Student: The target is the DUF4911 domain-containing protein from Leptotrichiaceae: MIDYEYIIKIDRKDIDIMNKITEAYEGIGNIRTLSASEGLVKILTNKYFLNDVDLMLEKIRKVFKINVEVLSIKKWEGEI

The starting nanobody is: QVQLVETGGGLVQPGGSLRLSCTASGFDIEEYYLRWVRQAPGKGLEWLSGILPFSGRTTYADSVKGRFTISRDNAKNTLYLQMNSLQPDDTAVYFCAASVGGSSSFGDLNAPMDYWGQGTQVTVSS

Predicted structure:
């Protein structure tokens, strides 16, 4: 199975609201905070929801005025 | 031996069209944020368009929206810019660029890009 991993950085002050916003989007991927102090968030999704994740991030930037920096997007083919 | 090579520039009359190509070697363009950028004579860099890794979602600067179309052919490892309705103020050197990450700052051309092409000249003149 092929998954896609987004590693995202936001300002630390926005982590709590980010967590609340992303609860509404649980159907498009697994979203979790990796480090609250560094503002790091991971999103795991699949090819069918890639566009939905990109749109969610755009809405977070534009509507909620949260600075979202995507540090990487990786294709995951691992079995671990 | 990572490389981006732009082709397809040239001289065109006002109202004309050109298609630029940017062929990558040494990496898979599907995995990168890809951008077209231009520099007019005596001016700074201007971001034109971008395409997101994997999803292929596209974005455009207002100055070119409706006239330019970015596209990606992953099998040929090639990025394209179709430019229609060209005018003299579109005269510039056109570059493609790639980066691993991206932000709401698609237009932030001073942010680190992993790779840049050498550029191709587009001249719009009667």
């Amino acid at each position: 199975m092929i998954d896609y991993e987004y590693i995202i950085k936001i300002d630390r002050k926005d982590i709590d609201i980010m967590n609340k916003i992303t609860e509404a989007y649980e159907g498009i991927g697994n979203i979790r905070t990796l480090s609250a102090s560094e503002g790091l968030v991971k999103i795991l999704t699949n090819k069918y929801f890639l566009n939905d994740v990109d749109l969610m991030l755009e809405k977070i930037r534009k509507v909620f005025k949260i600075n979202v920096e995507v540090l990487s997007i990786k294709k995951w083919e691992g079995e671990i | 031996q990572v490389q981006l090579v732009e082709t397809g520039g040239g001289l065109v009359q006002p109202g004309g069209s050109l298609r630029l190509s940017c062929t990558a070697s040494g990496f898979d363009i599907e995995e990168y944020y890809l951008r077209w950028v231009r520099q007019a004579p005596g001016k700074g860099l201007e971001w034109l368009s971008g395409i997101l890794p994997f999803s292929g979602r596209t974005t455009y600067a207002d100055s070119v929206k409706g006239r330019f179309t970015i596209s990606r052919d992953n099998a040929k490892n090639t990025l394209y810019l179709q430019m229609n309705s060209l005018q003299p103020d579109d005269t510039a050197v056109y570059f493609c660029a790639a980066s691993v990450g991206g932000s709401s700052s698609f237009g932030d051309l001073n942010a680190p890009m992993d790779y840049w092409g050498q550029g191709t000249q587009v001249t719009v003149s009667s």

Tutor: All structures and effects here are a model's predictions, and real binding may differ.

Student: For the first round, characterise the binding outcome of F54M+G101T.

Tutor: Predicted binding is severely impaired. The binder's Phe54, in CDR2, lies against target Tyr4, Leu50, Ile73, Lys74 and Lys75, while Gly101 in CDR3 grazes target Val70 and Leu71. The variant cannot be placed reliably. Losing the broad aromatic ring may be responsible, but the two substitutions aren't separated.

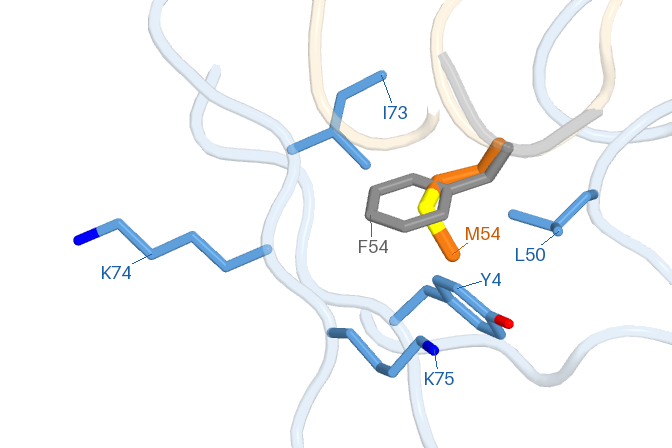
F54M is overlaid on the earlier pose, old side chain gray and new orange, with target Tyr4, Leu50, Ile73, Lys74 and Lys75 in blue. The close-ups each come from a single predicted structure, whose polar contacts are dashed; the text counts only contacts that most of the models share.

Student: Does G101T+G102I weaken or strengthen binding?

Tutor: It is predicted to weaken it. The binder's Gly102 makes a backbone hydrogen bond with target Val70, in a strand, and the variant has no dependable pose. Two adjacent beta-branched residues may restrict the loop, though either alone could be responsible.

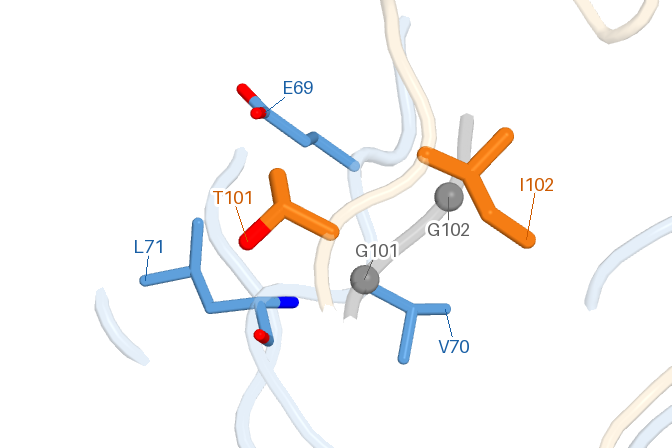
G101T+G102I is overlaid on the earlier pose beside target Glu69, Val70 and Leu71.

Student: Does R57K improve binding, or is it a liability?

Tutor: It's a major predicted liability. Arg57 in CDR2 meets a target helix, hydrogen-bonding to Asn51, resting on Leu55 and forming a salt bridge with Glu58. Lysine keeps the charge, yet the binding mode becomes uncertain, suggesting that arginine's reach and flat guanidinium group matter.

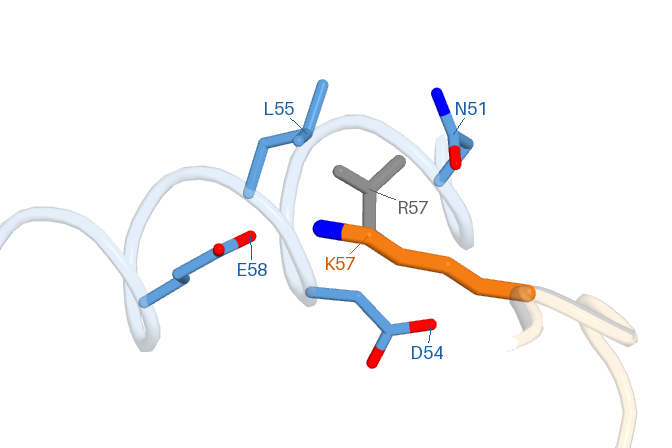
R57K is overlaid on the earlier pose near target Asn51, Asp54, Leu55 and Glu58.

Student: Would you label L52V+G102N a gain, a loss or neutral?

Tutor: Neutral, as modelled, so the starting design remains the incumbent. In CDR2, the shorter valine only brushes target Asp54, where Leu52 sits snugly. The binder's Asn102 keeps the backbone bond to target Val70 and adds a hydrogen bond with target Arg61. A small loss and gain may cancel, or both may be harmless.

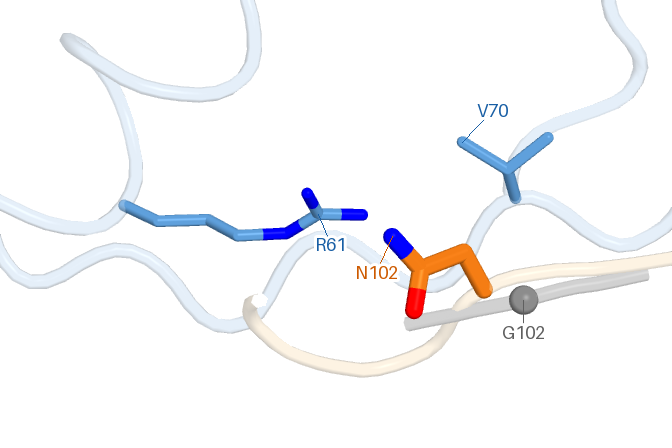
G102N is shown with target Arg61 and Val70.

Student: Tell me what P112D does to affinity.

Tutor: It leaves predicted affinity about unchanged and isn't kept. Neither proline nor aspartate at this CDR3 position makes lasting contact with the target, so the new charge probably has no partner there.

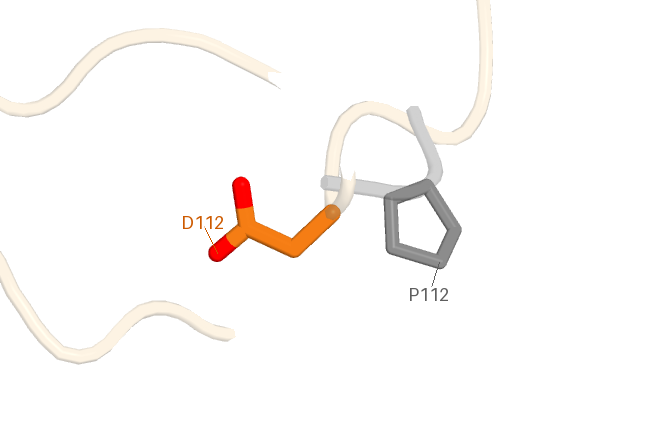
P112D is shown with no target residue close enough to draw.

Student: How would you characterise G102P?

Tutor: Computed binding is greatly impaired. The incumbent's backbone bond from Gly102 to target Val70 gives way to an uncertain placement. Proline lacks an amide hydrogen and stiffens the backbone, either of which could prevent pairing with a strand.

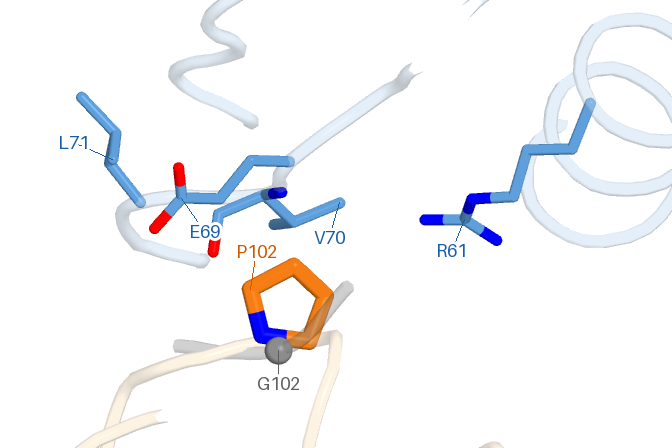
G102P is overlaid on the earlier pose near target Arg61, Glu69, Val70 and Leu71.

Student: Does L52G strengthen or weaken binding?

Tutor: It weakens it sharply in the prediction. The binder's Leu52 rests against target Asp54, and with glycine no trustworthy pose emerges. Since valine is tolerated alongside G102N, this position seems to need at least some side-chain bulk.

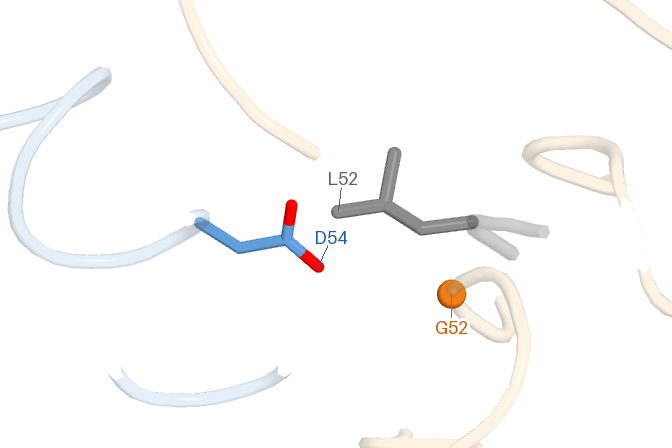
L52G is shown beside target Asp54.

Student: Is S103G an improvement or a liability?

Tutor: It improves predicted binding and becomes the incumbent. Ser103 in CDR3 leans on target Glu69, whereas glycine lightly skims target Arg61, Val68, Glu69 and Val70. The binder's neighbouring Ser104 gains hydrogen bonds with target Arg61 and Asn67. Removing the side chain probably lets the loop settle more closely.

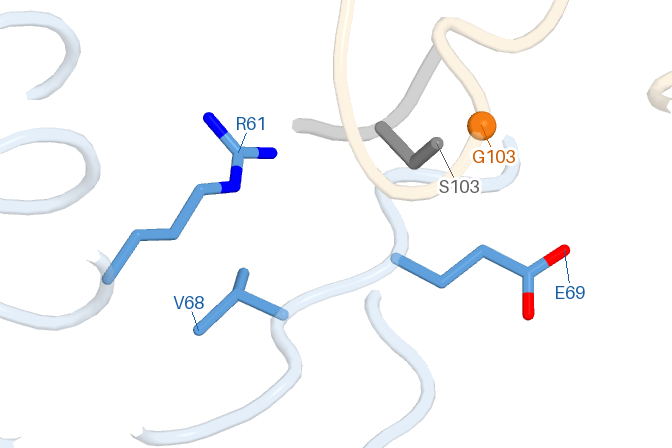
S103G is shown with target Arg61, Val68 and Glu69.

Student: Is F54Y a gain, a loss or neutral?

Tutor: Neutral by prediction, so the binder keeps Phe54. Tyrosine retains the contacts with target Tyr4, Ile73 and Lys75, though not Lys74. The shared ring seems to do the work, with no evident benefit from the hydroxyl.

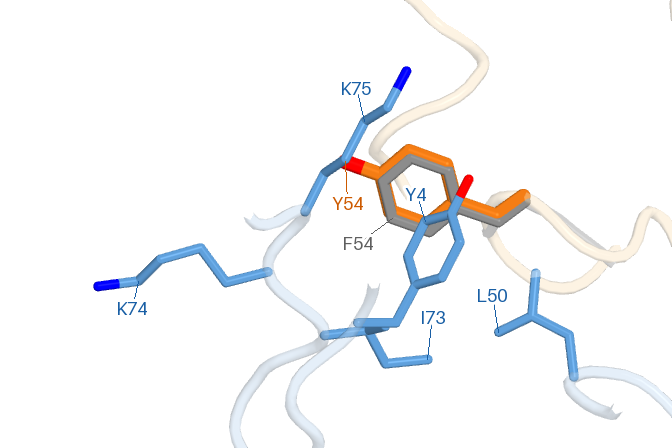
F54Y is shown among target Tyr4, Leu50, Ile73, Lys74 and Lys75.

Student: What does F54L do to affinity?

Tutor: It lowers expected affinity steeply. Phenylalanine covers target Tyr4, Ile73, Lys74 and Lys75, while the leucine variant finds no convincing placement. Hydrophobicity alone appears insufficient: a flat ring may better suit this surface, which includes the lysines' long hydrocarbon stems.

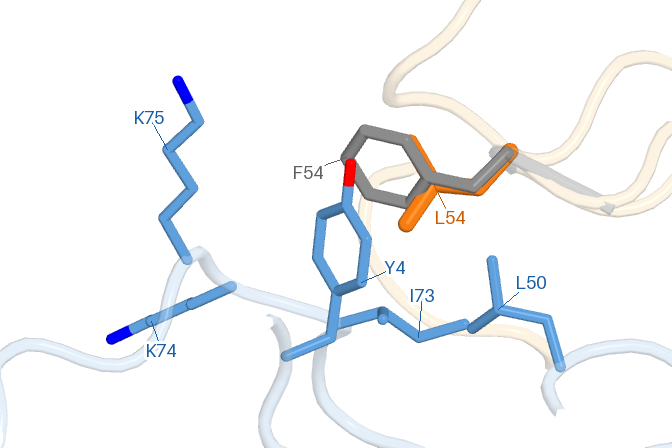
F54L is shown among target Tyr4, Leu50, Ile73, Lys74 and Lys75.

Student: Characterise the outcome of Y33R.

Tutor: Modelled binding is badly impaired. Tyr33 in CDR1 sits against target Val70 and Ile73, and with arginine the pose is unresolved. A flexible, charged side chain is probably a poor match for those nonpolar residues.

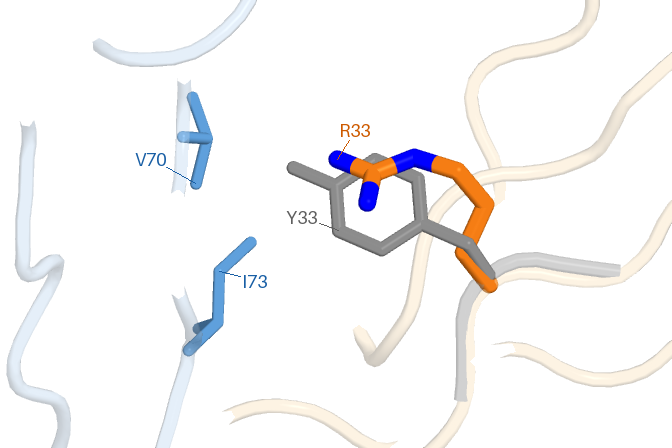
Y33R is overlaid on the earlier pose beside target Val70 and Ile73.

Student: Does G101N weaken or strengthen binding?

Tutor: It strengthens predicted binding and joins S103G in the incumbent. Where the binder's glycine only grazes target Val70 and Leu71, asparagine rests against Leu71 and hydrogen-bonds to target Glu69. Its amide is a natural partner for a carboxylate, which plausibly explains the gain.

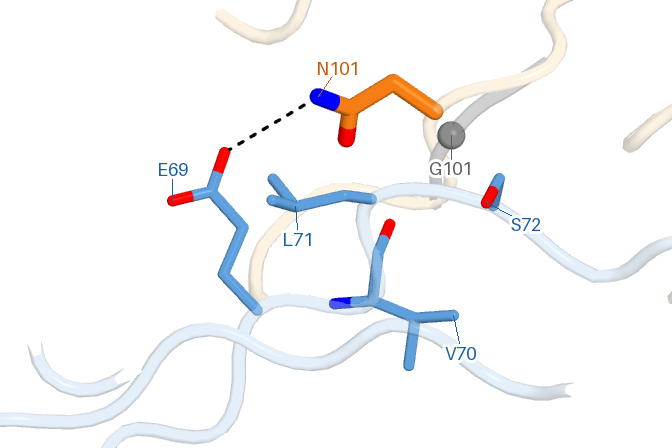
G101N is shown with target Glu69, Val70, Leu71 and Ser72.

Student: Does V100A help binding, or is it a liability?

Tutor: It's a predicted liability. Val100 in CDR3 presses against target Ser72, but alanine scarcely reaches that residue or its neighbour Leu71. A lone methyl group probably leaves the space underfilled.

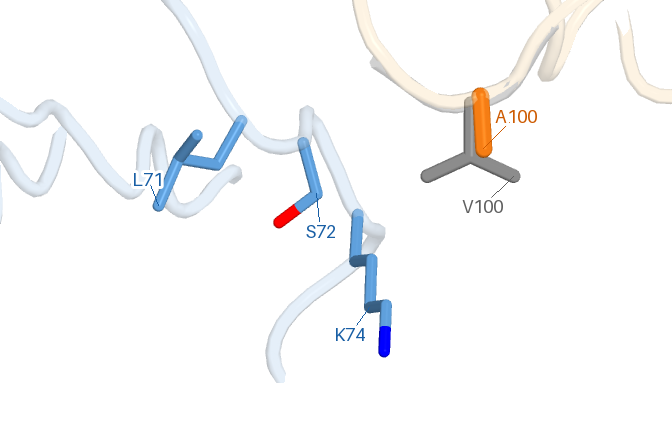
V100A is shown with target Leu71, Ser72 and Lys74.

Student: Label Y33I as gain, loss or neutral.

Tutor: A large computed loss. Tyrosine reaches target Val70 and Ile73, whereas isoleucine holds no consistent contact. Although nonpolar, it is likely too short or wrongly shaped to replace the ring.

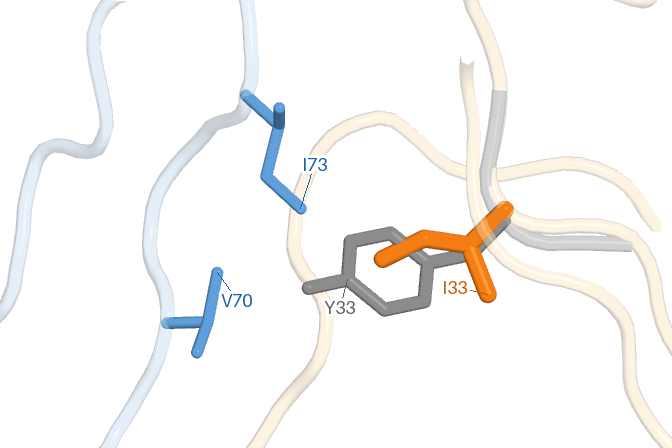
Y33I is shown with target Val70 and Ile73.

Student: Tell me what Y33F+V100I does to affinity.

Tutor: It raises predicted affinity, and both substitutions enter the incumbent. The binder's Phe33 still meets target Val70 and Ile73, and its Ile100 still meets target Ser72, so the contacts alone don't explain the gain. A less polar ring or a fuller aliphatic side chain might fit better, but neither can be credited separately.

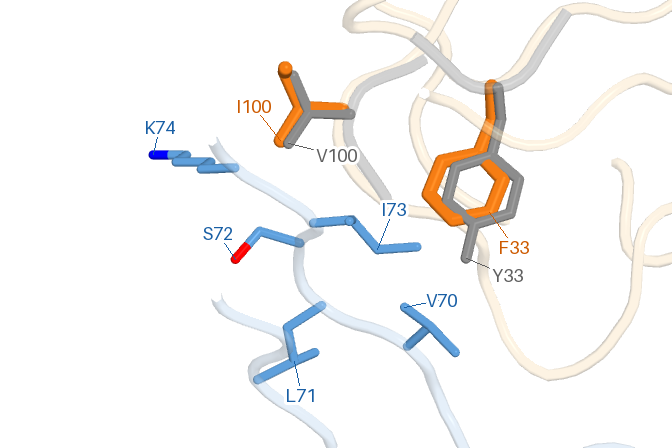
Y33F+V100I is shown along the target strand from Val70 to Lys74.

Student: How would you characterise G103K?

Tutor: Predicted binding is heavily impaired, so the incumbent stands. By now the binder's Gly103 hydrogen-bonds through its backbone to target Arg61 and Val70, whereas lysine merely skims target Glu69, Val70 and Leu71. The binder's Gly102 switches its backbone bond from Val70 to Leu71, and its Ser104 loses the bond to Arg61. Target Ser72 loses Ile100 and meets Phe33 instead. The long side chain apparently pushes the loop out of register.

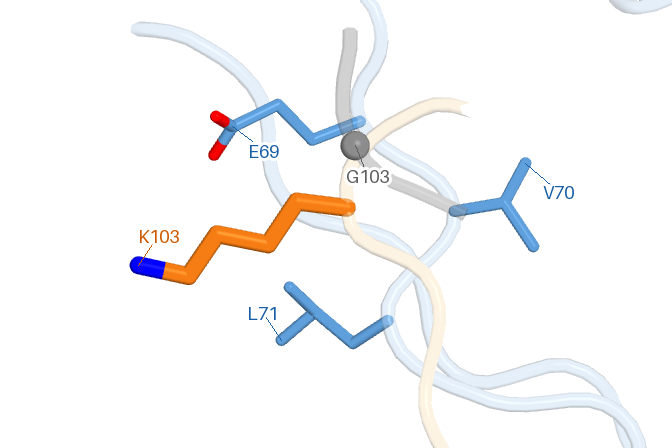
G103K is shown with target Glu69, Val70 and Leu71.

Student: Which design ranks best overall?

Tutor: The one carrying Y33F+V100I+G101N+S103G. It is predicted to bind far better than the start, with a confidently modelled interface: QVQLVETGGGLVQPGGSLRLSCTASGFDIEEYFLRWVRQAPGKGLEWLSGILPFSGRTTYADSVKGRFTISRDNAKNTLYLQMNSLQPDDTAVYFCAASINGGSSFGDLNAPMDYWGQGTQVTVSS

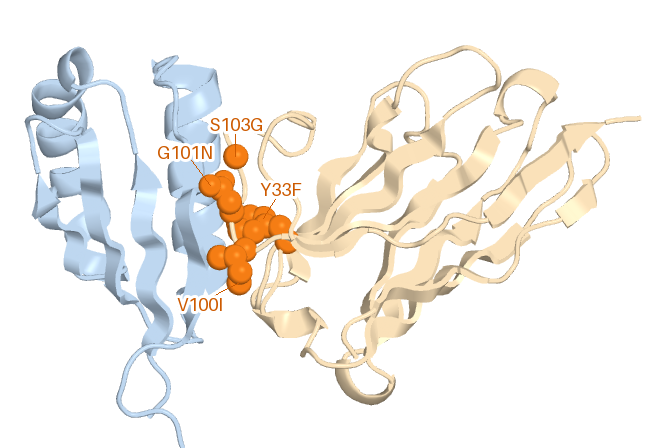
The final complex is shown with the target pale blue, the binder pale orange and side chains differing from the start as orange spheres.

Student: What does this target want from a binder?

Tutor: The predictions favour aromatic rings at binder positions 33 and 54, the first against target Val70 and Ile73, the second against Tyr4 and Ile73 through Lys75. Along the target helix, they favour some bulk at binder position 52 against Asp54, and arginine at 57 opposite Glu58.

In CDR3, they favour a branched aliphatic residue at 100 and asparagine at 101, although the latter's contacts aren't evident in the final model. Position 102 should be free to pair its backbone with target Val70, and glycine at 103 seems to help Ser104 reach target Arg61 and Asn67.

They disfavour replacing either ring with an aliphatic or charged side chain, swapping Arg57 for lysine, stripping bulk from 52 or 100, and burdening the strand-pairing loop with proline at 102, lysine at 103 or beta-branched residues at both 101 and 102.